Mutations in a minibinder against the Obg domain of Campylobacter curvus GTPase Obg

Target sequence: MFIDSVNLTLSSGHGGAGAVSFRREKHVILGGPDGGDGGDGGDVYLIADNNSHTLAAYKGKRALKAQNGEAGSGRRMTGKKGENLELIVPPGTAVYDAQTNELLADLTKESERVLFLKGGKGGLGNVHFKSSINQAPEYAQKGLPEETRDVRLELKLI

Starting binder, 63 residues: MENPTEEEKKLLKKMGKLYIEYGKEKGLDEVNLDQVEEDHKDDPEVIENMKRADEVVDEIMKR

Co-folded model of the target and the binder:
């Protein structure tokens, strides 16, 4: 029995920060908060594809990461969501935690698509923190962190 | 205890000043906290205060 095997670090994207921004006229801050939210970080998907026959594409790679979400902007503009990472593997690929050997995913069917790591949520812009106590908040929320896993991909070649 | 404590208010005020001064120094009309964190990554007091402030902000959102 032959096993094709590769170790990788996979990471989703973190959320982008919310913006600290205020409405202006003639380059002077004259209005209330208008900071937009950060975008969500990209997710990591595992995709089984019959056109993929080995794990060779991942040999020599140490880490793969989805794109982070972009920060928010003024005028309540939400930051762009980060691009997903799509990890294409042959059907029959199993994914284990590299340290505990726990089975994390088992891709058995052609075109099976599994959400493996979720991107961090984008942070809220300062506009969300306006209150009677603080009409012009000078703070925003940071985005939530990415998820990271050290994994071993295994494909049985029989 | 939904309102921030006096200590938390002082922290948010201090960090707000930092963010606004950062924007002025960089000629930016809007402040990206990820960039502030990156530019201050070698200042552990700022990094810790940003972390604490973010926790306070998260708590404000929970009501």
């Amino acid at each position: 029995m032959f096993i094709d095997s590769v170790n990788l670090t996979l990471s989703s994207g973190h959320g982008g920060a919310g913006a600290v921004s205020f409405r202006r006229e003639k380059h002077v801050i004259l209005g209330g908060p208008d900071g937009g939210d950060g975008g969500d970080g990209g997710d990591v998907y595992l995709i089984a594809d019959n056109n993929s026959h080995t794990l060779a594409a991942y040999k020599g790679k140490r880490a793969l990461k989805a794109q982070n979400g972009e920060a928010g902007s003024g005028r309540r503009m939400t930051g762009k969501k980060g691009e997903n990472l799509e990890l294409i593997v042959p059907p029959g690929t199993a994914v284990y935690d590299a340290q505990t050997n726990e089975l994390l995913a088992d891709l058995t069917k052609e075109s099976e698509r599994v959400l493996f790591l979720k991107g961090g949520k984008g942070g809220l812009g300062n506009v969300h923190f306006k209150s009677s106590i603080n009409q012009a908040p000078e703070y925003a929320q940071k985005g939530l962190p990415e998820e990271t896993r050290d994994v071993r991909l295994e494909l049985k070649l029989i | 205890m939904e309102n921030p404590t006096e200590e938390e208010k002082k922290l948010l005020k201090k960090m707000g000043k930092l963010y606004i001064e950062y924007g002025k120094e960089k000629g930016l009309d809007e402040v990206n906290l990820d960039q502030v964190e990156e530019d201050h990554k070698d200042d552990p007091e700022v990094i810790e205060n940003m972390k604490r402030a973010d926790e306070v902000v998260d708590e404000i959102m929970k009501r």

The site on the Obg domain is almost all loop. It takes in the glycine-rich target stretches H14 to S21 and A71 to G74, along with R24, L124, the helical residue F129 and the run from E138 to K142. The starting binder has no reliable predicted placement on the target. All structures and outcomes described here are computed, and none has been measured in an experiment.

1. D29N/N32D leaves computed binding as poor as before. The two mutations move a negative charge from one position in a binder loop to another. The mutant still finds no settled position on the target, so there are no contacts to compare, and the starting sequence is kept.

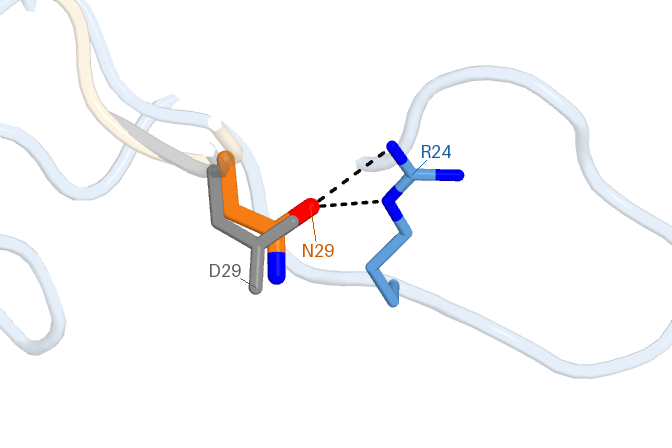
Binder mutation D29N near target R24, with the old side chain in gray, the new one in orange and target residues in blue. Throughout, dashed lines are the polar contacts of just the one model drawn; the discussion ignores those that don't recur across predictions.

2. With V31T/V57I/M61I, the modelled interface improves, and this mutant becomes the best design so far. The binder now has a defined placement. Its T31 forms a backbone-to-backbone hydrogen bond with target V20. On helix 3, I57 rests against target F129, Y139 and Q141, and I61 against target L124, F129 and Q141. The branched isoleucines plausibly suit this largely nonpolar patch, though no single mutation can take the credit.

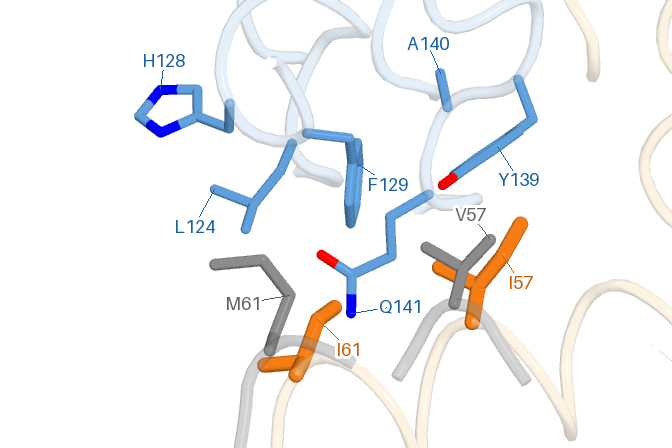
Binder mutations V57I/M61I with target L124, H128, F129, Y139, A140 and Q141.

3. L28W/I60L sends computed binding down and is not kept. Binder loop residue L28 only grazes target R24, as I60 on helix 3 does target F129 and Y139, and neither replacement holds a steady contact. Other contacts rearrange: binder M1, D29 and E30 gain some, while I20, N32 and D34 lose their packing against target F22, A71 and A17, respectively. The cost may therefore come from a shift in how the binder sits.

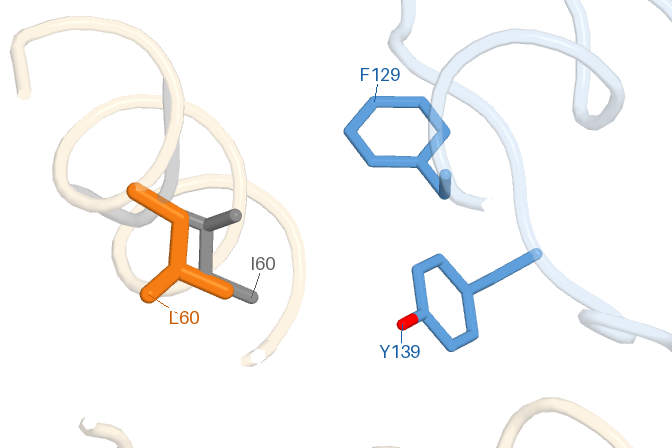
Binder mutation I60L beside target F129 and Y139.

4. The modelled interface deteriorates sharply with L33V/D34L/I61Y, and the binder loses its defined placement. Before the change, helix 2 has L33 lying against target A140 and D34 hydrogen bonding to the backbone of target A17. A leucine side chain cannot make that bond, valine has less reach at 33, and tyrosine may crowd the patch that I61 occupies. Any of these could contribute, and all are dropped.

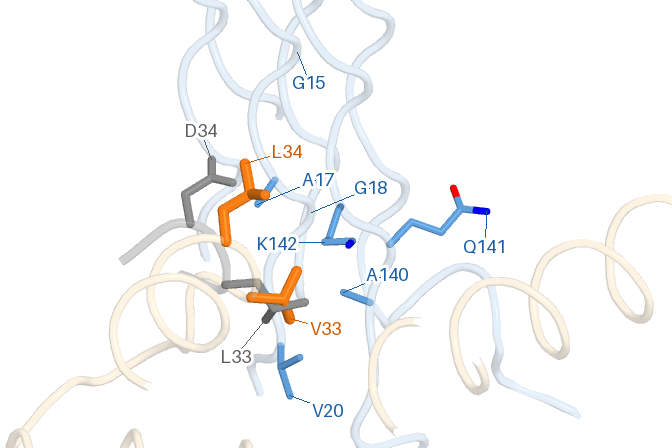
Binder mutations L33V/D34L among target residues including A17, V20, A140 and K142.

5. For T31I/H40F/I61E, computed binding stays about level. Binder I31 keeps the backbone bond to target V20 and adds packing there, while position 40 makes no lasting contact as either residue. E61 still lies against target L124 and F129 and hydrogen bonds to target H128, but both it and binder D58 lose touch with target Q141. Gains and losses appear to cancel, and mutant 2 remains the best design so far.

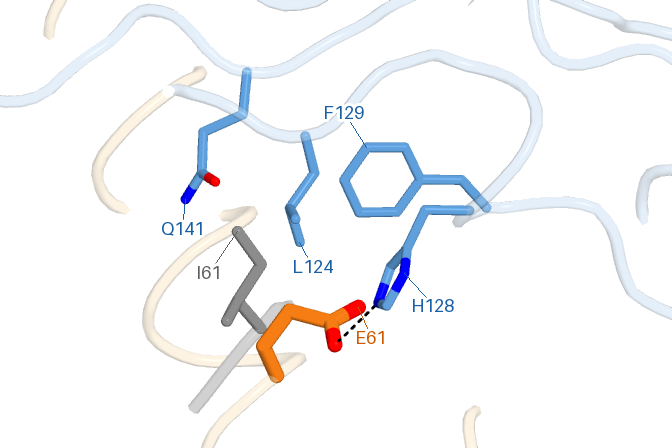
Binder mutation I61E with target L124, H128, F129 and Q141.

6. E30N/E37Q drives computed binding far down, leaving no dependable placement, and is discarded. In the best design so far, binder E30 lies along target S21 and S73 and hydrogen bonds to the backbone of target G74, while E37 on helix 2 forms a salt bridge with target K142. Both mutations remove a negative charge. Losing the salt bridge is a plausible cause, but its effect cannot be separated from the change at 30.

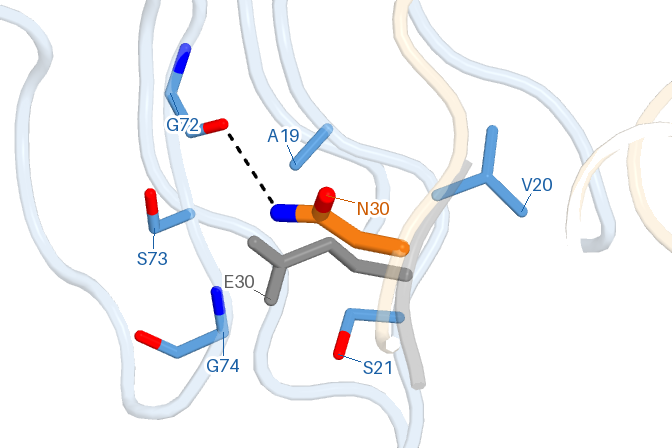
Binder mutation E30N with target A19 to S21 and G72 to G74.

7. I20K/D54E improves the modelled interface, and both mutations are carried forward. On helix 3, the longer E54 adds a salt bridge to the packing that D54 already makes with target K142. On helix 1, K20 gives up the contacts of I20 with target F22 and E138, while the binder's N-terminus gains contacts with target F129, S131 and I133. The salt bridge is an attractive explanation, although the lysine may also contribute indirectly.

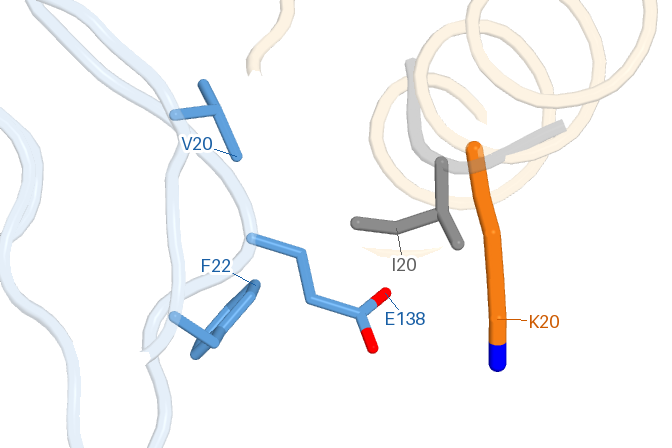
Binder mutation I20K near target V20, F22 and E138.

8. Computed binding goes down with E54D/I57V, so mutant 7 stays in place. Binder D54 still touches target K142 but lacks the salt bridge, and the N-terminal contacts disappear. V57 meets the same target residues as I57, namely F129, Y139 and Q141. Each side chain is a carbon shorter, and the contacts point more toward position 54 without proving it responsible.

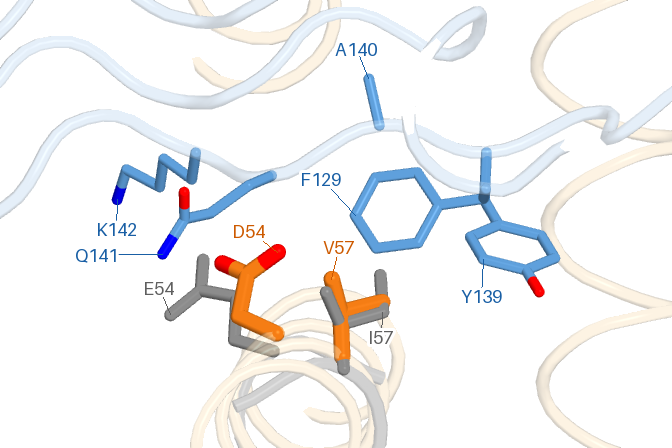
Binder mutations E54D/I57V with target F129 and Y139 to K142.

9. Under L12I/E54D, the modelled interface deteriorates severely, and neither mutation is kept. Beforehand, L12 on binder helix 1 leans on target Y139 and E54 pairs with target K142; afterward the binder cannot be placed reliably. Branching close to the helix backbone at 12 may compound the shorter reach of the acid at 54, but there are no new contacts to confirm this.

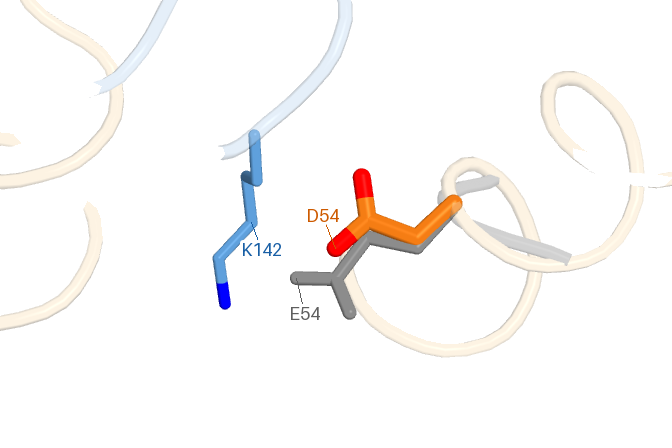
Binder mutation E54D beside target K142.

10. P4Y/D58S/I61M takes computed binding steeply down, again with no settled placement, and is set aside. Binder P4, in a loop, only brushes target Y139, whereas D58 hydrogen bonds to target Q141 and I61 covers target L124, F129 and Q141. Serine may be too short to keep that bond. Methionine at 61 also occurs in the poorly placed starting binder, which makes it a suspect as well.

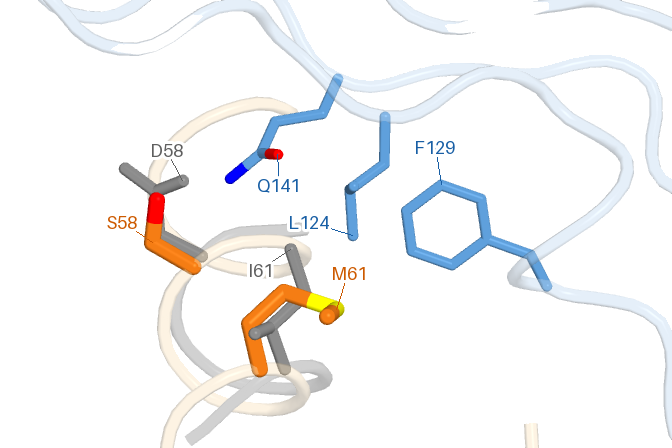
Binder mutations D58S/I61M with target L124, F129 and Q141.

11. With T31I/E54D/I61A, computed binding goes up, and this mutant is now the best design so far. Binder I31 adds nonpolar packing against target V20 to the existing backbone bond. The small A61 touches only target F129, while binder I57 gains target A140 and I60 gains target F129; the N-terminal contacts are lost. Here D54 keeps the salt bridge to target K142, unlike in mutant 8. Less bulk at 61 may let helix 3 settle so that aspartate suffices.

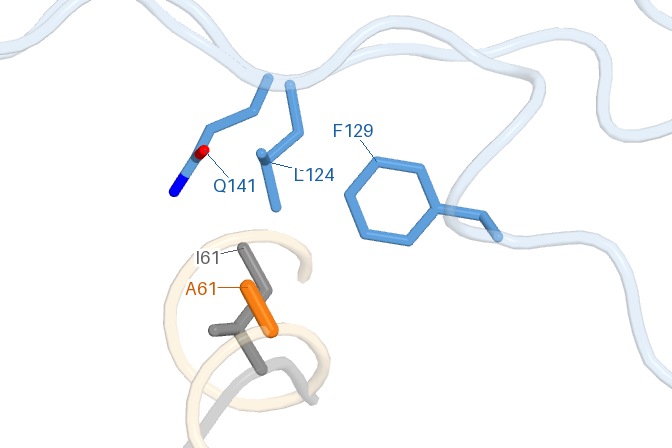
Binder mutation I61A with target L124, F129 and Q141.

12. The modelled interface deteriorates with L12I/I57V, which is not carried forward. Binder I12 touches target Y139 just as leucine does, V57 loses target A140, and binder D54 trades its salt bridge for a hydrogen bond to the backbone of target K142. These modest changes do not clearly explain the result. L12I has now appeared in two setbacks, hinting that leucine suits helix 1 better.

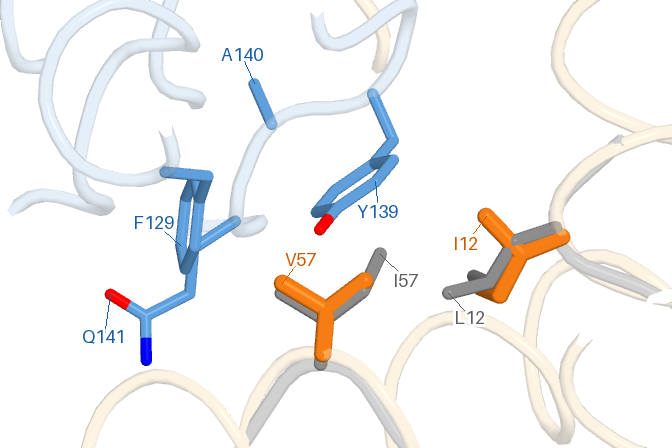
Binder mutations L12I/I57V with target F129, Y139, A140 and Q141.

13. E30T/I57V brings computed binding up and becomes the best design so far. Binder T30 gives up the glutamate's bond to target G74 but hydrogen bonds to target S21, staying against S21 and S73. V57 and D54 change their contacts as in mutant 12, and binder I60 gains target Y139. Since I57V also appears in two setbacks, the likelier source of the gain is threonine, whose short hydroxyl side chain seems to fit the target's serine.

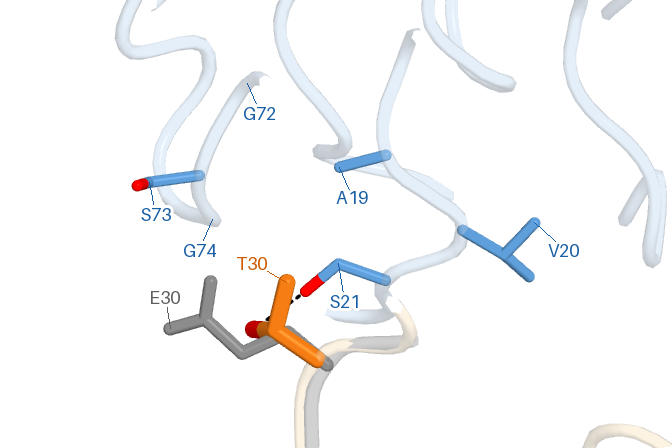
Binder mutation E30T with target A19 to S21 and G72 to G74.

14. N3M/E37D leaves computed binding essentially unchanged, and mutant 13 is retained. Binder N3 has no stable target contact, and M3 merely skims target I133. D37 preserves the salt bridge of E37 with target K142, which suggests that either acid serves here. Binder D54 returns to a salt bridge with that lysine, and binder Y19 gains contact with target Y139 as I60 loses it.

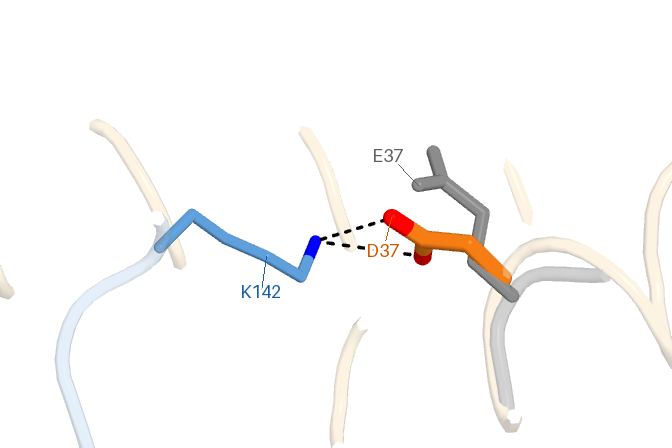
Binder mutation E37D beside target K142.

The best design overall is mutant 13, with computed binding far above that of the starting binder. Its net mutations are I20K/E30T/V31I/M61A, since positions 54 and 57 have returned to their original residues.

Final binder: MENPTEEEKKLLKKMGKLYKEYGKEKGLDTINLDQVEEDHKDDPEVIENMKRADEVVDEIAKR

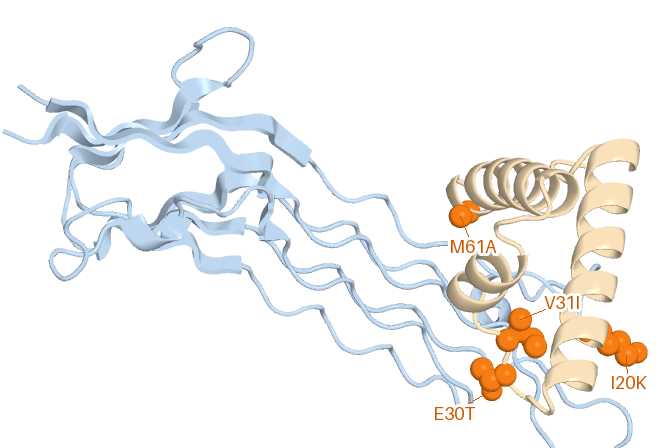
The whole final complex, with the target in pale blue, the binder in pale orange and side chains that differ from the start as orange spheres.

The predictions favor a binder that lays a loop along target V20 and S21. In the final design, isoleucine at binder position 31 combines a backbone hydrogen bond with packing against V20, and threonine at 30 offers a hydroxyl to S21. On either side, binder D29 pairs with target R24, N32 rests on target A71, and D34 bonds to the backbone of target A17.

Around target K142, the predictions favor acids at binder positions 37 and 54, with L33 packed alongside. Either acid appears acceptable at 37, while the preferred length at 54 seems to depend on the surrounding sequence. Target F129 and Y139 are best met by aliphatic side chains: leucine at 12, valine or isoleucine at 57, isoleucine at 60, and alanine or isoleucine at 61. Binder D58 adds a hydrogen bond to target Q141.

The predictions disfavor mutants that remove the acid at binder position 34, 37 or 58, put a large aromatic at 28 or 61, restore methionine at 61, or place isoleucine at 12. Each of these changes comes with at least one other mutation, so the preference at any single position remains an inference.